Q: The target is ribosomal protein uL23 from the Terrabacteria group, part of the large ribosomal subunit.

Its sequence is: MNIHEIIRRPILTEKSVRGNEAGKYTFEVAPGANKLAVKQAVEGIFSVQVRKVNVINIPGRVRRRGRYTYTSARMRKAIVTLAPGQKIDLESLT

The starting nanobody is: EVQLQASGGGLVQAGGSLRLSCAASRSISSMINFGWYRQAPGKQRELVASIARSGNTFYPDSVKGRFAISRDNAENTVYLQMNSLKPEDTAVYYCNTYDRRFREFWGQGTQVTVSS

Here is the predicted structure of the unmutated complex.
């Protein structure tokens, strides 16, 4: 229950994909997810040893859709660094 | 979606063994992983074993060498073999899985009680 949604999705941008070569993987995570929760979730989902987790809050931004303005949703992301020699094959998941 | 049924819990003396089972309602070959977690009263839930589609496994230090996760695709079942059990292993044990869309599915818990 409460542990669902810690890892919401992998983030695959040119920048994040370059990080994969260095053993760093980026995910959108639940609001309020802490480093320990993210570490445990990644170890559970991918069966890899996690060395380090950095979490980052991305603030909402004012955006327009036609005549209307709205504030885009905030996002929390995590950059997960794996122990040396560990990999996650995110492309096989797509 | 998938439904998971965990079973095999019970009362066992310290030093004993139990094997938990997690039966899935559909083919487990399509899931990206399976995991076993436990939660003791008043404590946060913790991961105790996981197995990825690749076959790689992970165990935290607290159970490494004592617990073994395995899967049987023909029976659509994932197992947790727990050996050398200690009173500290007393908890409700849960299995979970993720599909390719990163949707998370949980089984109901099974109680494991290890007496001294």
């Amino acid at each position: 229950m409460n542990i669902h949604e810690i890892i919401r999705r992998p983030i695959l941008t040119e920048k994040s994909v370059r990080g994969n070569e260095a053993g760093k993987y980026t995910f959108e995570v639940a609001p309020g997810a802490n480093k320990l929760a993210v570490k445990q979730a990644v170890e559970g989902i991918f069966s890899v040893q996690v060395r380090k987790v950095n979490v980052i809050n991305i603030p909402g931004r004012v955006r327009r859709r036609g005549r209307y303005t709205y504030t885009s949703a905030r996002m929390r992301k995590a950059i997960v660094t794996l122990a040396p020699g560990q990999k996650i094959d995110l492309e096989s998941l797509t | 979606e998938v439904q998971l049924q965990a079973s095999g819990g019970g009362l066992v003396q310290a030093g004993g063994s139990l094997r938990l089972s997690c039966a899935a309602s559909r083919s487990i070959s399509s899931m990206i992983n399976f995991g076993w977690y436990r939660q003791a009263p008043g404590k946060q839930r913790e991961l105790v074993a996981s197995i990825a589609r690749s076959g790689n496994t992970f165990y935290p230090d607290s159970v490494k060498g004592r617990f073994a996760i395995s899967r049987d695709n023909a029976e659509n079942t994932v197992y947790l073999q727990m050996n050398s059990l200690k009173p500290e292993d007393t908890a409700v044990y849960y299995c979970n899985t993720y599909d390719r869309r990163f949707r998370e599915f949980w089984g109901q818990g099974t109680q494991v009680t290890v007496s001294s």

Where do they meet?

A: The site centres on target Q40 to S47, a helix and the loop after it, which the nanobody meets with its framework and binding loops (CDRs). Contacts extend to both ends of the target chain. Numbering is sequential along each chain, with no antibody scheme. All structures and binding effects here are model predictions, so experiments might show otherwise.

Q: What does F58W do in the binder's CDR2?

A: It is predicted to weaken binding sharply. F58 rests against target E43 and S47, whereas tryptophan keeps only S47, and binder L47 loses its backbone hydrogen bond to target Q40. The larger ring probably fits poorly.

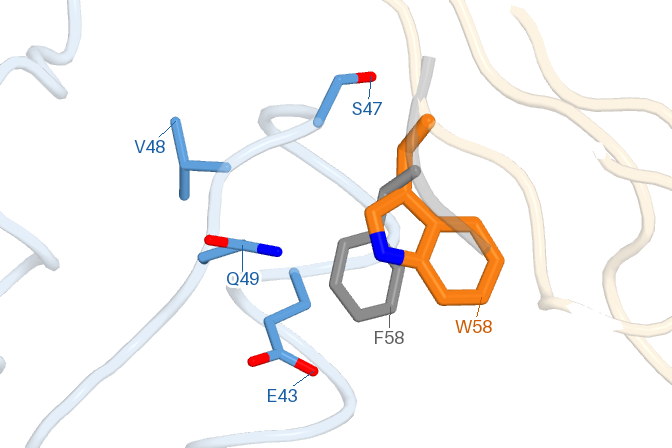
F58W beside target E43, S47, V48 and Q49, with the old side chain gray, the new one orange and target residues blue. Each close-up shows one of several predicted models, with close polar atoms joined by dashes; the discussion ignores those that don't recur across predictions.

Q: And N33W in CDR1 with Y98M in CDR3?

A: That is a large predicted loss. In the parent sequence, meaning the best design so far, both residues touch target I45, and N33 hydrogen-bonds to the target's G44 backbone. The variant cannot be placed reliably, leaving the cause unclear.

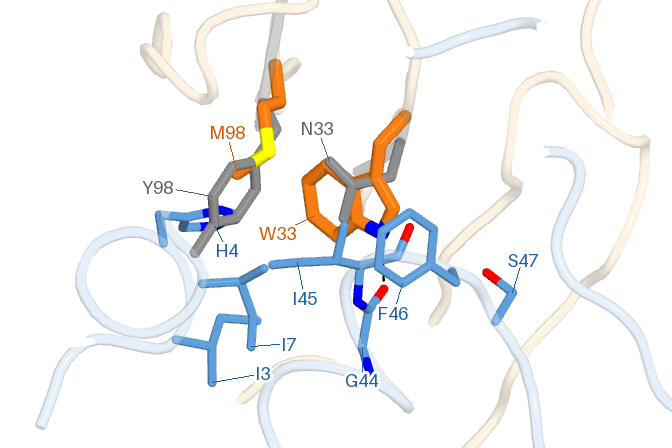
N33W and Y98M with target I3, I7, G44 and I45.

Q: What about S50R with N56S in CDR2?

A: Computed binding goes down. Arginine swaps serine's hydrogen bond to the target's E43 backbone for one to G44, position 56 lets go of target S47, and the binder shifts. Crowding at 50 is plausible, but either edit could be responsible.

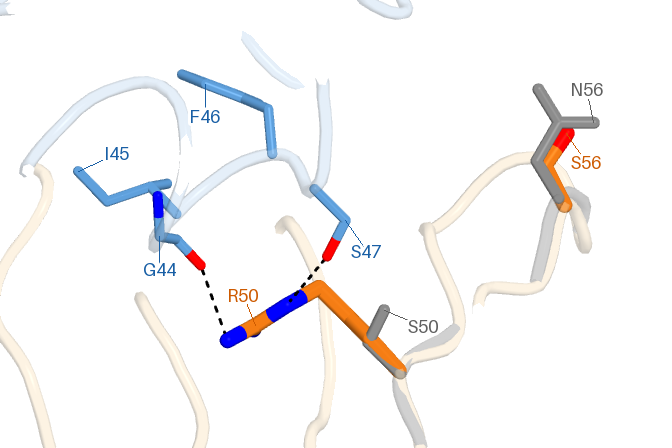
S50R and N56S near target G44 to S47, with the old binder laid onto the new pose.

Q: How does F58S fare?

A: It ranks far lower, with no dependable binding arrangement. Serine is presumably too small to replace the ring against target E43 and S47.

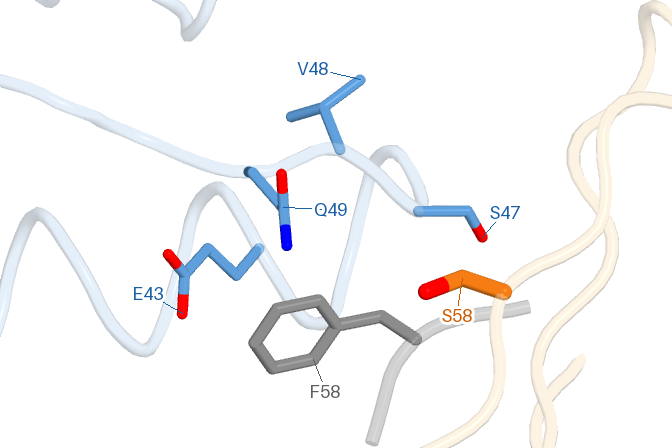
F58S with target E43, S47, V48 and Q49.

Q: What happens with N33V and Y98L?

A: The pair is predicted to impair binding. Valine still touches target I45, but its side chain cannot hydrogen-bond to target G44, and leucine only grazes I45. Either loss may matter.

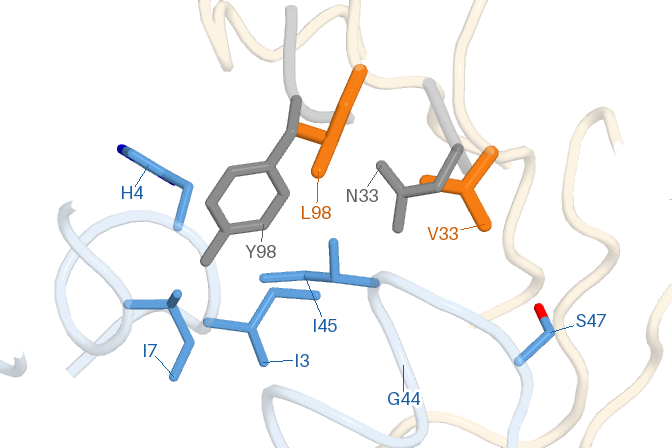
N33V and Y98L near target I3, I7, G44 and I45.

Q: And S54R in CDR2 with Y98H?

A: This variant ranks higher and becomes the parent sequence. S54 has no lasting contact, while the long, positive arginine forms a salt bridge with target D89. Histidine keeps tyrosine's contact with target I45. The charge pair is a plausible contributor, though neither edit appears alone.

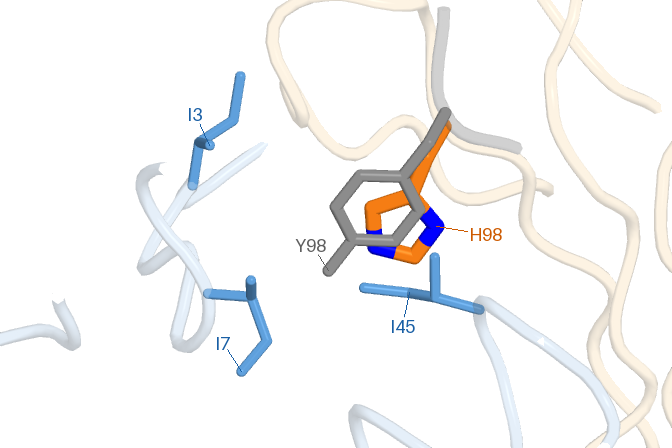
Y98H beside target I3, I7 and I45.

Q: What does R100A do in CDR3?

A: Computed binding is about the same, so the parent sequence stays. Arginine only brushes target S92, L93 and T94, and alanine still brushes L93, suggesting that the long side chain adds little here.

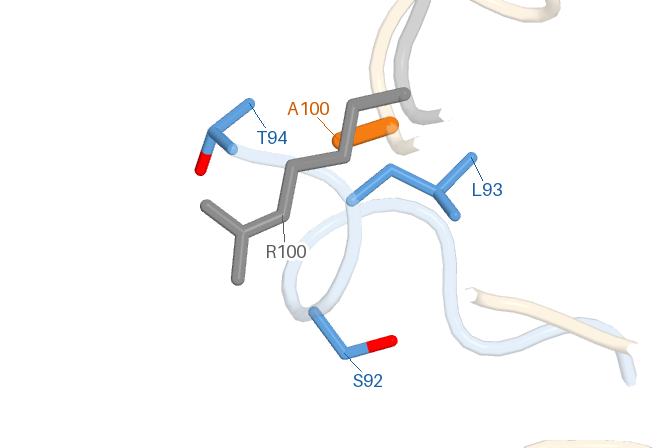
R100A beside target S92, L93 and T94.

Q: What about S50Y?

A: Computed binding goes down steeply. Serine sits against target G44 and hydrogen-bonds to target S47 and the E43 backbone. A bulky ring probably cannot fit there, although the variant's placement is too uncertain to confirm this.

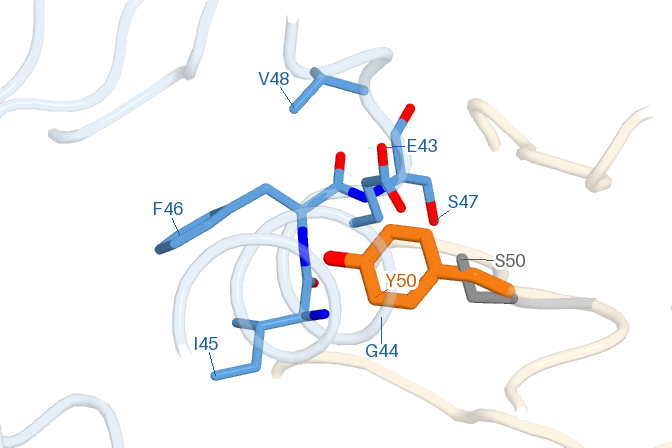
S50Y near target E43 to V48, with the variant laid onto the earlier design's pose.

Q: And F102H in CDR3?

A: It is a predicted loss. Phenylalanine covers a mostly hydrophobic target patch that includes I7, P10, I45, F46 and L93. Histidine keeps only L93, adding a hydrogen bond to its backbone. A polar ring may suit these greasy surroundings less well.

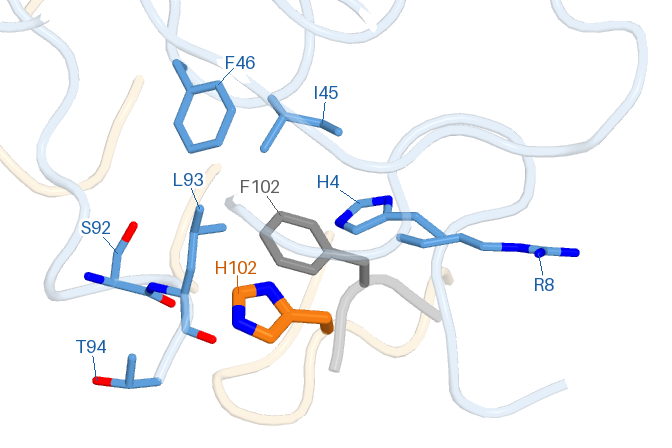
F102H with target I45, F46 and L93.

Q: How does F58Y compare?

A: It ranks lower. Tyrosine retains the contacts with target E43, S47 and Q49 and adds a hydrogen bond to E43, but binder L47 loses its packing against target Q40. The new bond may not repay that loss and the cost of stripping water from the hydroxyl.

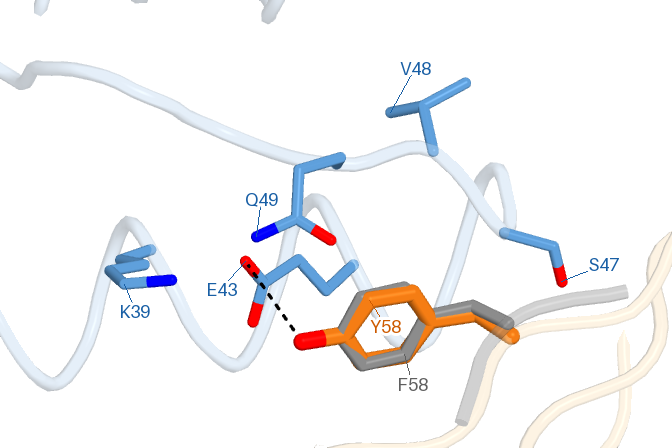
F58Y beside target K39, E43, S47 and Q49.

Q: What about R54K with F58D?

A: Together they are predicted to impair binding severely. Lysine preserves the salt bridge to target D89, but aspartate loses target E43 and Q49, and binder L47 loses target Q40 and E43. Repulsion between aspartate and E43 is a likely factor, though a cost from lysine cannot be excluded.

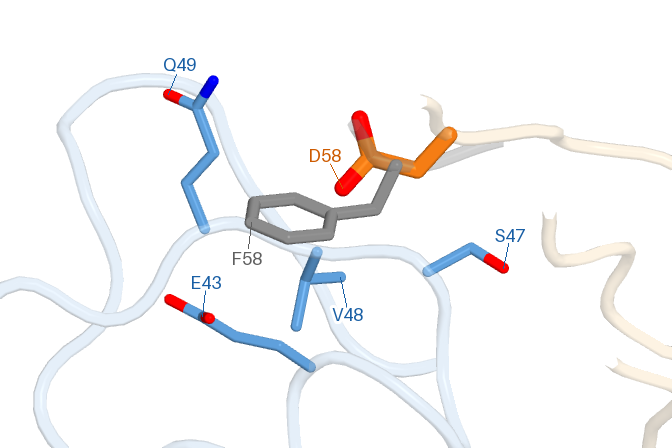
F58D beside target E43, S47, V48 and Q49.

Q: What does N56R do?

A: It is predicted to strengthen binding, and it joins the parent sequence. Arginine keeps asparagine's hydrogen bonds with target F46 and S47, lies against S47, and reaches the backbone of target K87. Its length and hydrogen-bond donors appear to let it bridge separate stretches of the target.

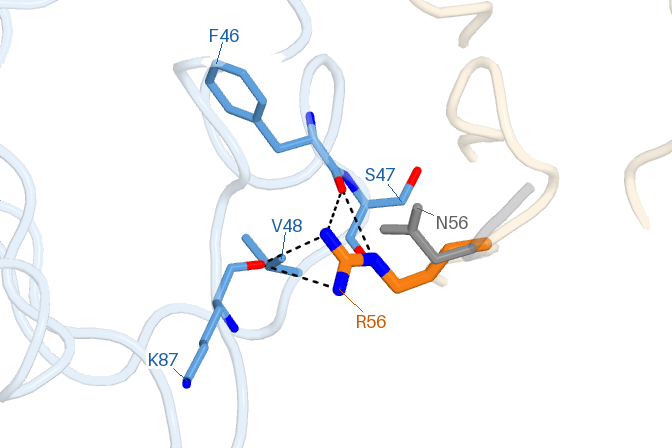
N56R with target F46, S47, V48 and K87.

Q: And R103A with E104F in CDR3?

A: The result is a large predicted loss. Alanine gives up a faint contact with target E5. Phenylalanine lies against target H4 and E5, but position 104's backbone hydrogen bond to E5 disappears. These modest changes do not readily explain so big a drop.

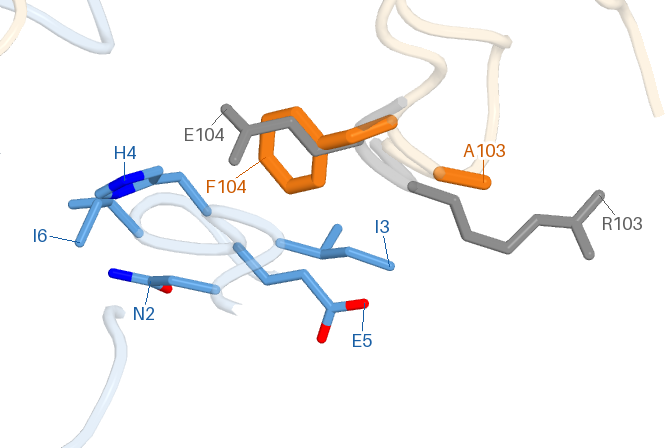
R103A and E104F near target N2 to I6.

Q: How do F58L and F102T fare together?

A: They rank far lower. Leucine holds target E43 and S47 but loses V48 and Q49, while threonine only skims target I7 and L93 in the hydrophobic patch. Several framework contacts with target Q40 also go. Reduced packing at either position could contribute.

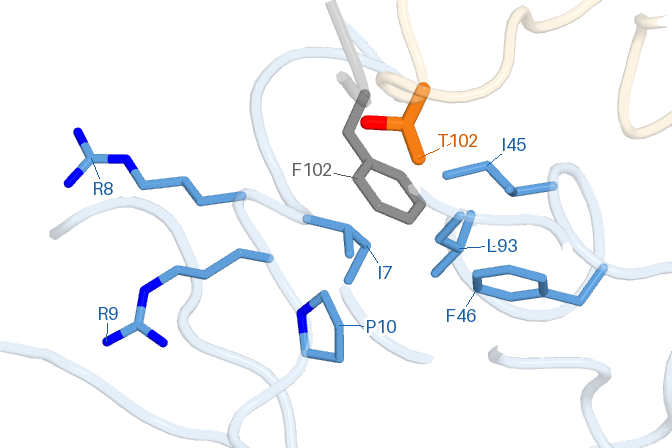
F102T with target I7, P10, F46 and L93.

Q: What about F102L?

A: Computed binding goes up, and the edit enters the parent sequence. Of the patch that phenylalanine covers, leucine touches only target L93. However, binder N33 gains a hydrogen bond to the target's I45 backbone, and binder R100 pairs backbone to backbone with target T94. Histidine at 102 also brings that N33 bond yet ranks lower, so leucine's nonpolar character or the T94 pairing may be what counts.

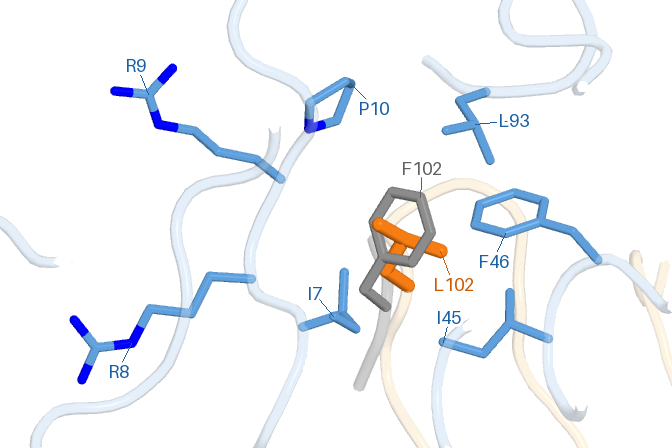
F102L with target I7, P10, F46 and L93.

Q: And F58N?

A: It is predicted to weaken binding greatly. Asparagine touches target S47 and hydrogen-bonds to the V48 backbone, but loses E43 and Q49. Binder Y37 and L47 also stop packing against target Q40, suggesting that the phenyl ring helps seat the framework.

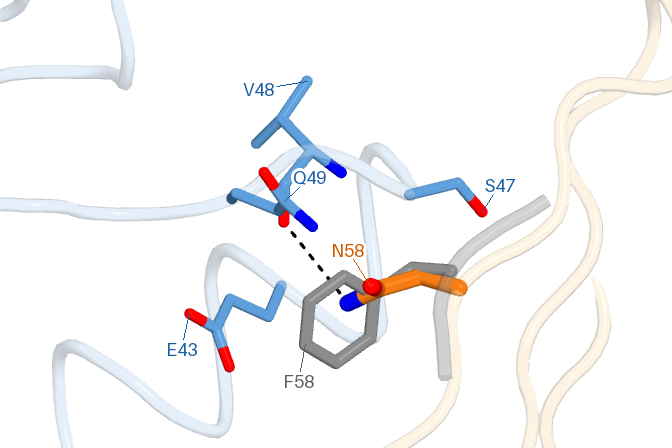
F58N beside target E43, S47, V48 and Q49.

Q: What happens with R100L and E104Y?

A: This variant ranks much lower. The binder shifts, with position 100 moving from target T94 to D89, L90 and E91. Tyrosine meets target H4 where glutamate grazes E5, and binder Y37 and R45 lose target Q40. The new contacts apparently fail to compensate, and neither edit can be singled out.

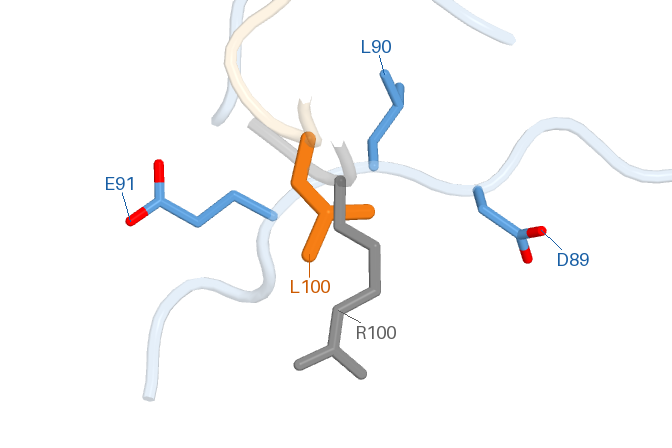
R100L near target D89, L90 and E91, with the old binder laid onto the new pose.

Q: Which design ranks highest overall?

A: The one carrying S54R, N56R, Y98H and F102L. It shows a large predicted gain over the start, with a confidently modelled interface.

Its sequence is: EVQLQASGGGLVQAGGSLRLSCAASRSISSMINFGWYRQAPGKQRELVASIARRGRTFYPDSVKGRFAISRDNAENTVYLQMNSLKPEDTAVYYCNTHDRRLREFWGQGTQVTVSS

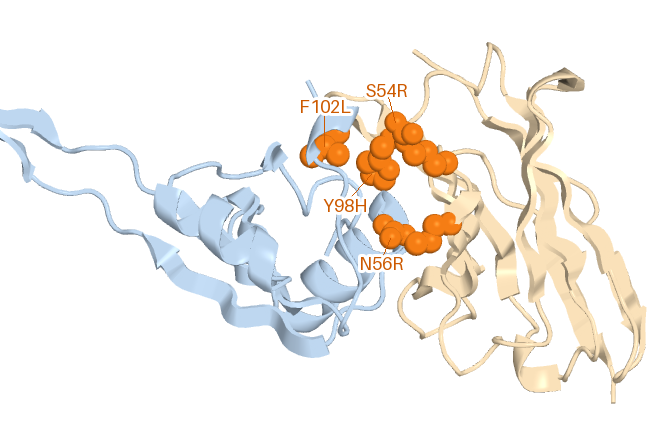
The final complex, with the target pale blue, the binder pale orange and side chains that differ from the start as orange spheres.

Q: What does this target want from a binder?

A: The predictions favor a close fit along target Q40 to Q49, carried by binder N33, framework Y37, R45 and L47, and CDR2. Within CDR2, they favor small, polar serine at 50 and phenylalanine at 58, where even tyrosine ranks lower. They also favor arginine at 56, reaching the target's backbone, and the combination of arginine at 54, facing target D89, with histidine at 98 on target I45. At binder 102, leucine against target L93 is preferred to phenylalanine.

The changes to avoid appear to be bulk at binder 50, replacement of F58 and polar residues at 102. Variants altering binder N33 or E104 also rank lower, though always with a second edit. Neither an extra hydrogen bond nor broader contact guarantees a predicted gain, so each edit is best judged across the whole interface.